# Tracing a minibinder's interface with curlin subunit CsgB

The target was the curlin subunit CsgB from Halomonadaceae: MKLNITATKRSALMAALLTATLSVSLTINADSNRVEQFSKQAAAQQHQGNYSIIAQIGNNNRTNVSQSASYQAGNFSSIYQLGNYNTATVTQIGGNNVSNISQIGRNHKADITQSGSASRQLNSYVRQLGNRSDVQISQSGSGYRVISVEQQAFSSNARPVTVETY

The starting design was an 80-residue minibinder: MPEIEYIDDSETIRIMSADDGRPLALEVEKPKDFAVQEGGLFEIDDLYALLIRDYDGDYVSVTLDLDEDEAESLKELLEQ

Here is the predicted structure of the unmutated complex.
């Protein structure tokens, strides 16, 4: 008797030669919310993967996540949207990237791009409260390892914020 | 060492590094109809946070893992 379960350890080992495990945690709570996720395949170990946790509460919230793992390191993103018309975009390349976006209110926009590596974990955090906060982070592995932007914007004009390390 | 550039009457408060070591470009745009009430650099758990507080109570906090030399240089420039 033998089991040819391709999902056994043998199949997991073969998948380790193919990069880009896409993992999705989707909570849909209201009409017109959208999640778009992309995972790029590359030569990598199967136990190094991409993970994202996405929670959307309210209407017309949008999340776009693009993750590309490396040989020794995967990526993690966590997105929380409470309110309406919030947009979150995460792009993680090279592995060892951690991002977290929390948007509470209306018409917030957050864009995180991280280019990590096996030897350096990059952490980016965005917290937006109020209305119309616009935050862009571009983080590379040669610069700062931690970037955190918090904005409270209840007035009619919010300050756009851009942080670039290279 | 980082250089700080405040552009009066611009829509931008800009901090730029001129050193080769750890390049940084931080840009916080200025709303068209208000002035900064308070700005400062604060140490939090081995990190440094740049806080910009507006007269209407809104704020931006940007936290980075600056080293102590970078933070001292920025703090001195902010206090000019």
């Amino acid at each position: 008797m033998k089991l040819n379960i391709t999902a056994t350890k043998r199949s997991a080992l073969m998948a380790a030669l193919l990069t880009a495990t896409l993992s999705v945690s989707l909570t849909i709570n209201a009409d017109s919310n959208r999640v778009e996720q992309f995972s790029k395949q590359a030569a990598a170990q199967q136990h190094q993967g991409n993970y994202s946790i996405i929670a959307q509460i309210g209407n017309n919230n949008r999340t776009n996540v693009s993750q590309s793992a490396s040989y020794q390191a995967g990526n993690f993103s966590s997105i929380y949207q409470l309110g309406n018309y919030n947009t979150a975009t995460v792009t993680q390349i090279g592995g060892n990237n951690v991002s977290n976006i929390s948007q509470i209110g209306r018409n917030h926009k957050a864009d995180i791009t991280q280019s990590g590596s096996a030897s350096r974990q990059l952490n980016s955090y965005v917290r937006q409260l109020g209305n119309r906060s616009d935050v862009q982070i571009s983080q590379s592995g040669s610069g700062y390892r931690v970037i955190s932007v918090e904005q409270q914007a209840f007035s009619s004009n919010a300050r756009p914020v851009t942080v670039e390390t290279y | 060492m980082p250089e700080i550039e405040y552009i009066d009457d611009s829509e931008t408060i800009r901090i730029m590094s001129a050193d080769d070591g750890r390049p940084l470009a931080l840009e916080v745009e200025k709303p068209k109809d208000f002035a900064v009430q308070e700005g400062g650099l604060f140490e939090i758990d081995d990190l440094y946070a740049l806080l910009i507080r507006d007269y209407d109570g809104d704020y931006v906090s940007v936290t980075l893992d600056l080293d102590e030399d970078e933070a001292e240089s920025l703090k001195e420039l902010l206090e000019q």

The site lay near the target's C-terminus, on strands V146–Q152 and V161–Y166 and the adjoining loops. Binder strand 3 paired its backbone with target P160, T162 and E164, while binder strand 6 paired with S148, E150 and Q152. Target Y144 and R159 flanked these pairings.

All structures and outcomes here were computed, and none was measured in the laboratory. Each mutant was built on the best design so far, the incumbent, and compared with it. Mutations came in pairs, so their separate effects could only be inferred.

## The flanks at target Y144 and R159

The first mutant was K30M+E70Q. Binder K30, in a loop, grazed target R159, while E70, in the helix, hydrogen-bonded to target Y144 and packed against it. The predicted effect was negative, and the starting design remained the incumbent.

M30 still only grazed R159, and Q70 kept the hydrogen bond but lost the packing. Binder V28 and E29 also lost contacts with R159. Loosening at either flank may have outweighed the new contacts that binder R22 and L64 made with Y144.

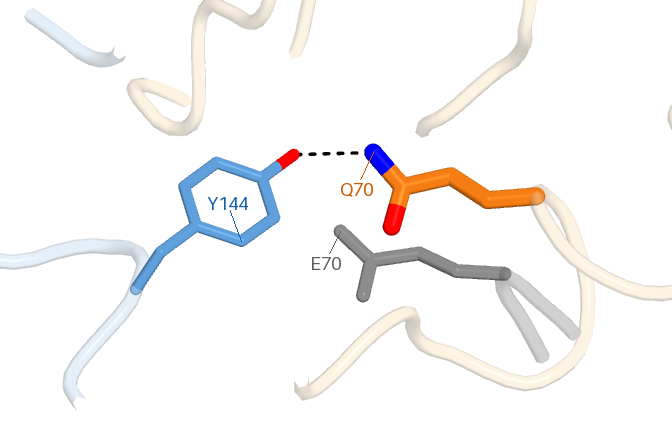
E70Q beside target Y144, with the old side chain in gray, the new one in orange and the target in blue. Throughout, dashed lines are the polar contacts of just the one model drawn; the text goes by what most predictions agree on, which may be fewer bonds.

R22I+E29F changed both ends of binder strand 3. R22 had rested on target Y144, and E29 had packed on P160 and hydrogen-bonded through its backbone to R159 and P160. This mutant was expected to be a weaker binder.

I22 only brushed Y144 and Y166. F29 packed on R159 and P160 but lost the hydrogen bond to R159, and binder D54 lost its salt bridge there. Arginine can lie along an aromatic ring, and the shorter isoleucine probably replaced it poorly.

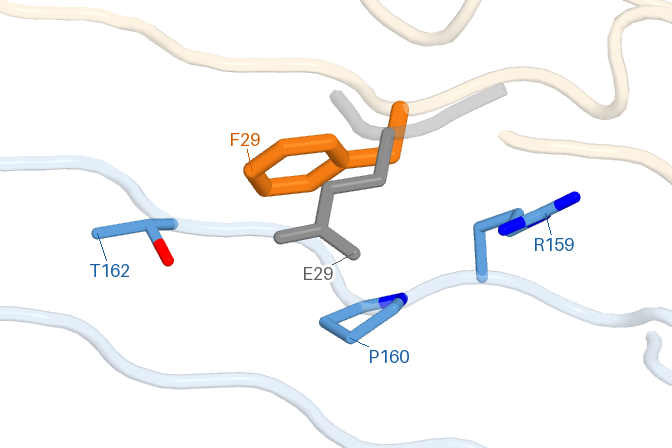
E29F with target R159, P160 and T162.

In I52A+L66M, binder I52 of strand 5 had scarcely reached target R159, and loop residue L66 had packed on Y144. The pair was predicted to diminish binding greatly.

M66 still packed on Y144, A52 had no lasting target contact, and binder V28 came away from R159 and V161. The mutated residues' own contacts explained little. Shrinking I52 may have removed support within the binder's fold.

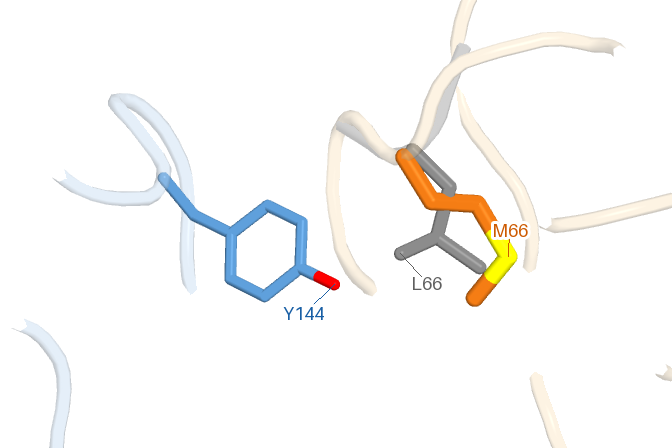
L66M next to target Y144.

## The paired strands and their ends

D58N+Y59S altered the start of binder strand 6. D58 had packed on target Q152 and A153 and hydrogen-bonded to F154 and S155. Y59 had packed on E150 and Q152, hydrogen-bonded to E150 and paired its backbone with Q152. By the model, the mutant was less likely to bind.

N58 retained its hydrogen bonds and S59 its backbone pairing, but both lost their packing, and the bond to E150 disappeared. Serine covers far less of a strand than tyrosine does, which plausibly contributed.

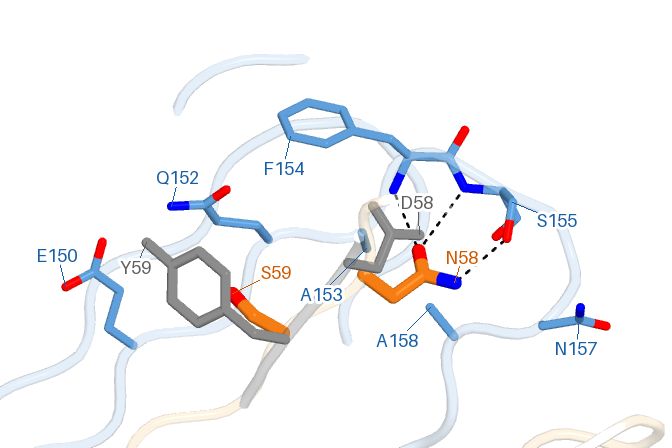
D58N+Y59S with target E150, Q152, A153, F154, S155, N157 and A158.

Next came L26T+D65L. Binder L26, on strand 3, had packed on target V163. Loop residue D65 had packed along Y144–V146, hydrogen-bonded to the backbone of R145 and V146, and formed a salt bridge with R145. The predicted effect was strongly negative.

The model could not place this mutant with confidence, so there were no new contacts to read. Leucine's side chain cannot accept hydrogen bonds as aspartate's does, and threonine offers less nonpolar surface than leucine. Either loss could have mattered.

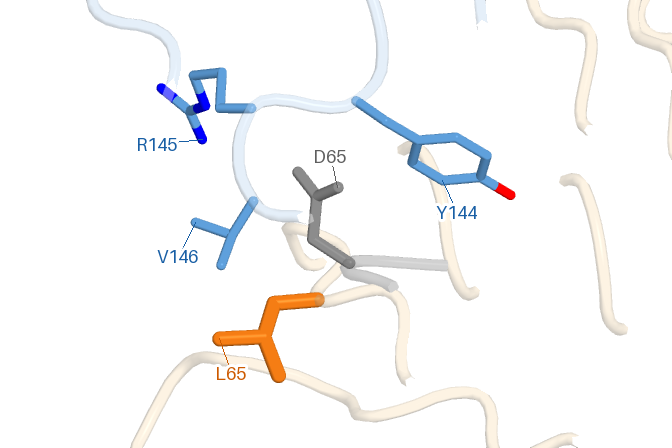
D65L with target Y144, R145 and V146.

P23R+S61R placed an arginine on each pairing strand. Binder P23 had packed on target Y166, and S61 had paired its backbone with E150. The mutant was expected to be a stronger binder and became the incumbent, so both arginines were carried forward.

R23 kept the packing and added a backbone hydrogen bond with Y166. Proline lacks a backbone NH, so replacing it probably let the strand pairing extend. R61 kept its pairing and added a salt bridge with E150. Either gain, or both, could account for the result.

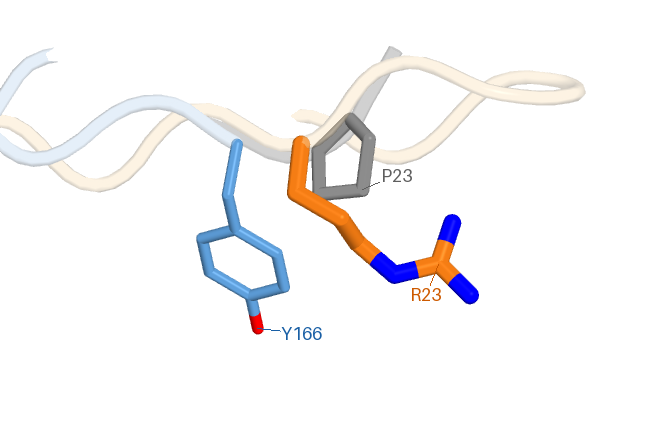
P23R alongside target Y166.

## The nonpolar face around target I147, V149 and V161

L64V+E70D shortened two binder side chains. L64, on strand 6, had packed on target I147, and E70 had both packed on and hydrogen-bonded to Y144. Predicted binding fell sharply.

V64 touched Y144 instead of I147, and D70 held only the hydrogen bond. Each replacement preserved the general chemistry while removing a carbon, suggesting that reach mattered at one or both positions.

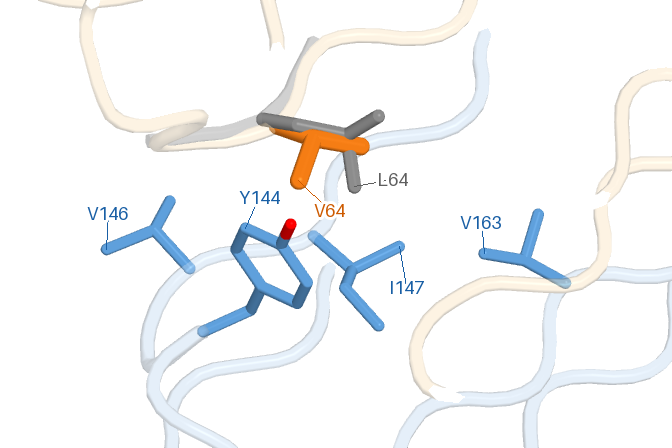
L64V among target Y144, V146, I147 and V163.

With A25T+V62H, the changes fell mid-strand, where binder A25 had paired with target E164 and V62 had packed on V149. This mutant was much less likely to bind, by the model.

T25 preserved the pairing, but H62 made only glancing contact with S148, V149, V161 and V163. A larger, polar ring probably fitted badly among those valines, although a cost from threonine could not be excluded.

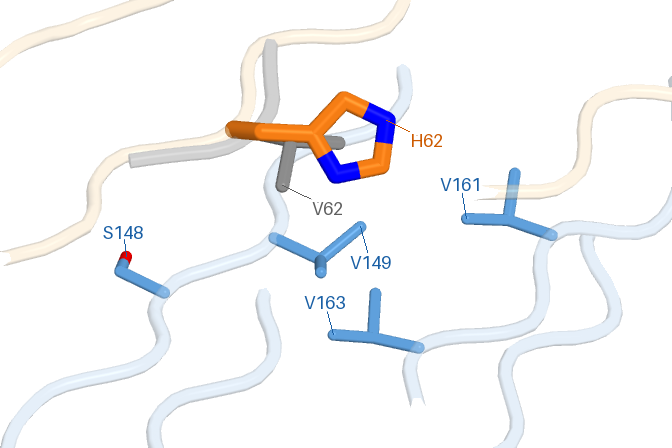
V62H with target S148, V149, V161 and V163.

A25V+V28L enlarged two residues of binder strand 3: A25, paired with target E164, and V28, packed on V161. The combination was predicted to diminish binding.

V25 stayed paired, while L28 merely skimmed P160 and V161. Valine favors strand geometry more than leucine does, so position 28 may have suited the smaller, β-branched residue. The added bulk at position 25 was another possible cause.

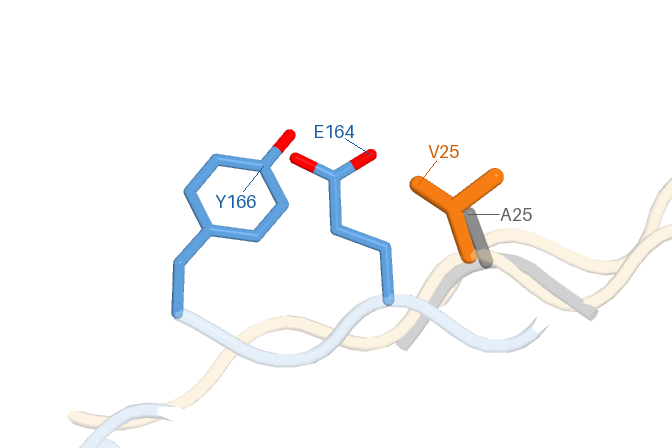
A25V near target E164 and Y166.

V60N+D65E followed. Binder V60, on strand 6, had packed on target Q151, R159 and V161. D65 had packed on Y144 and R145, bonded to the backbone of R145 and V146, and formed a salt bridge with R145. A weaker binder was expected.

N60 stayed on V161 and hydrogen-bonded to Q151 and the R159 backbone. E65 kept its R145 contacts but lost Y144 and V146. Aspartate's length may have fitted this loop better, and N60's new bonds may not have repaid the cost of shielding an amide from water.

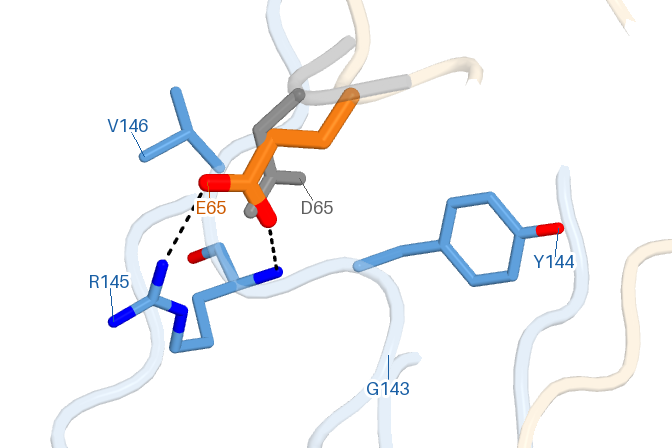
D65E with target G143, Y144, R145 and V146.

## Side chains along the sheet

Y59I+E70S replaced binder Y59, which lay across target E150 and Q152, and E70, which held Y144. The predicted effect was negative, and large.

I59 kept its pairing and packing with Q152 but lost E150, and S70 made no steady contact with the target. Both replacements were probably too short to cover the surfaces their predecessors had reached.

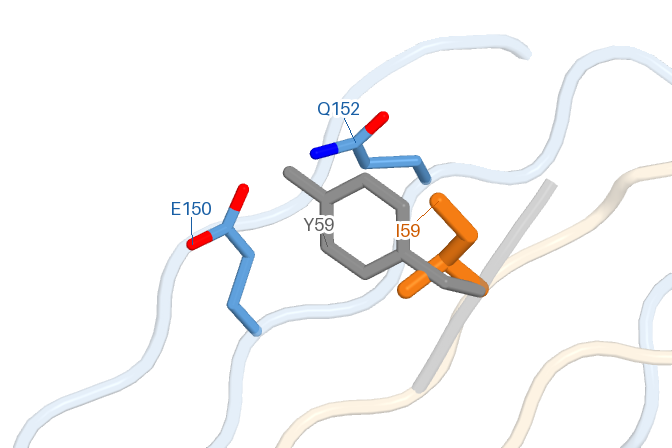
Y59I opposite target E150 and Q152.

V28L+L47M involved two nonpolar contacts, binder V28 on target V161 and binder L47, in strand 5, on V146. The model made this mutant far less likely to bind.

Both new side chains still packed on the same partners, though binder P31 lost R159 and D58 lost Q152. These modest shifts did not explain so large a drop. V28L had now appeared in two unfavorable pairs, which cast suspicion on it without isolating it.

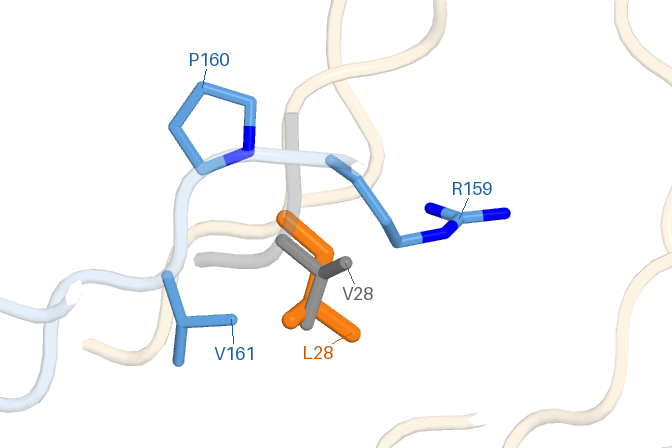
V28L with target R159, P160 and V161.

A25P+Y59F changed binder A25, backbone-paired with target E164, and Y59, whose contacts with E150 and Q152 included a hydrogen bond to E150. It was expected to be a much weaker binder.

The pose shifted. P25 lost its hold on the target, binder R22 and R23 lost contacts, and binder I13 now paired with P160. F59 retained only Q152. Proline seemed the likelier cause, because it cannot donate a backbone hydrogen bond and tends to disrupt a strand.

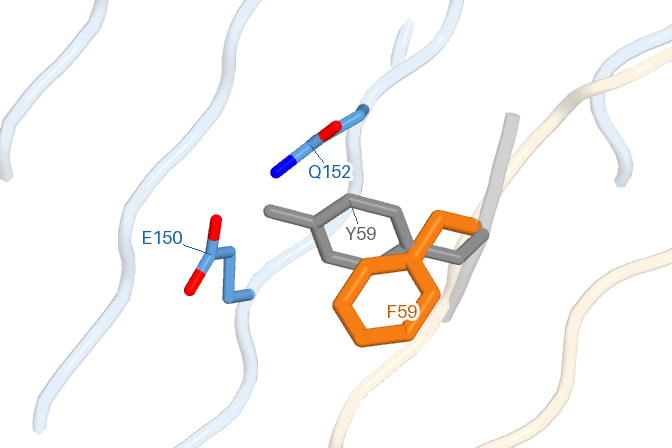
Y59F beside target E150 and Q152.

## The target loop after Q152

In E27D+D58F, binder E27 of strand 3 had paired with target T162. D58 had packed on Q152 and A153 and hydrogen-bonded to F154 and S155. The mutations were predicted to boost binding, and both joined the arginines in a new incumbent.

D27 kept the pairing, while F58 gave up the old contacts and packed on N157. The binder's D54–R159 salt bridge and Y59–E150 hydrogen bond also vanished, so neither seemed essential. An aromatic ring may have suited this loop better than a partly buried charge, though D27 could have contributed too.

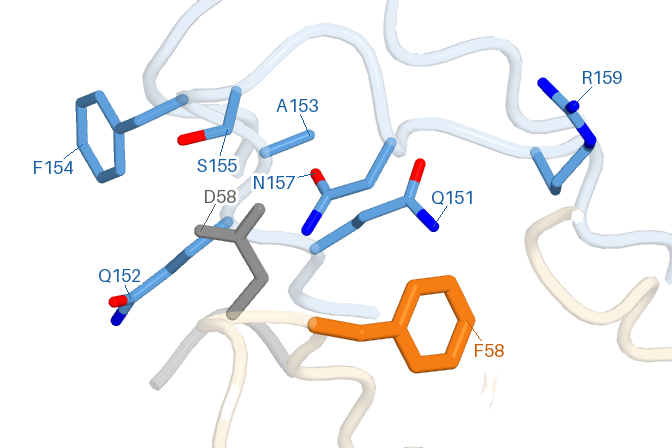
D58F with target Q151, Q152, A153, F154, S155, N157 and R159.

F58N+V60N put two amides on binder strand 6, where F58 had packed on target N157 and V60 on Q151 and V161. The predicted effect was negative.

N58 packed on A153 and hydrogen-bonded to F154 and S155, and N60 bonded to Q151 while staying on V161. However, binder E29 lost its pairing with P160, and P31 left N157. As with the earlier V60N mutant, added polar contacts apparently did not compensate for what was lost.

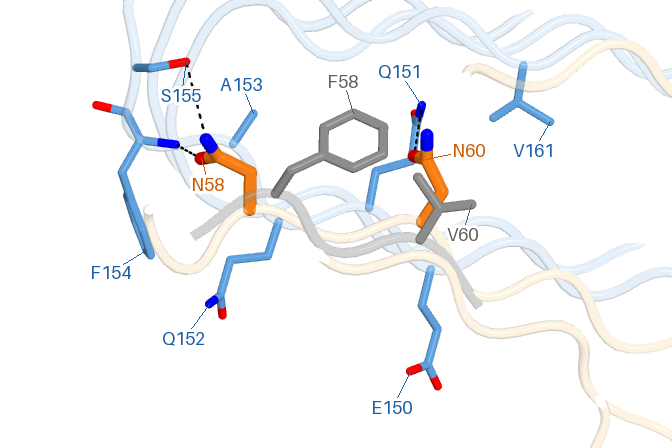
F58N+V60N with target E150, Q151, Q152, A153, F154, S155 and V161.

## The contacts at target Y144 and E150

R22A+R61I exchanged two binder arginines for nonpolar residues. R22 had packed on target G143 and Y144, and R61 had formed backbone pairing and a salt bridge with E150. The pair was predicted to diminish binding severely.

No reliable pose emerged. Alanine presumably could not cover Y144, and isoleucine could not form the salt bridge, but their shares of the loss remained unknown.

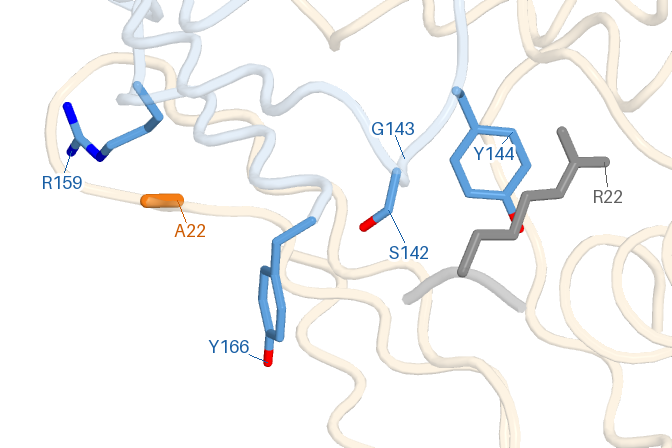
R22A, laid onto the earlier design's pose, with target S142, G143, Y144, R159 and Y166.

## What this target wants from a binder

The best design carried P23R+E27D+D58F+S61R. It was expected to be a stronger binder than the start, and its interface was predicted with confidence.

Its sequence was: MPEIEYIDDSETIRIMSADDGRRLALDVEKPKDFAVQEGGLFEIDDLYALLIRDYDGFYVRVTLDLDEDEAESLKELLEQ

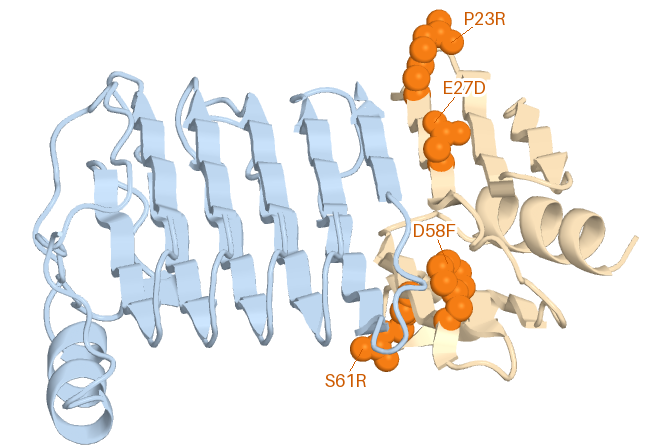
The whole final complex, with the target in pale blue, the binder in pale orange and the side chains that differ from the start as orange spheres.

The predictions favored two continuously paired strands. Binder positions 23, 25, 27 and 29 paired with target Y166, E164, T162 and P160, and positions 59, 61 and 63 with Q152, E150 and S148. Arginine at 23 and 61, aspartate at 27 and alanine at 25 suited this arrangement, with R61 complementing the charge of E150.

Between the strands, the model preferred closely fitted nonpolar side chains: binder V28 and V60 on target V161, V62 on V149, and L64 on I147. At one flank, it favored binder R22, L24, L66 and E70 around Y144, with D65 bonding to the neighboring backbone. At the other, it favored aromatic residues, with binder F58 on N157 and Y59 across E150 and Q152.

The changes to avoid, by these predictions, were proline within a pairing strand, polar or bulkier replacements for the packed valines, and shorter side chains at 22, 52, 59, 64 or 70. Each preference rested on paired mutations and still needed an experimental test.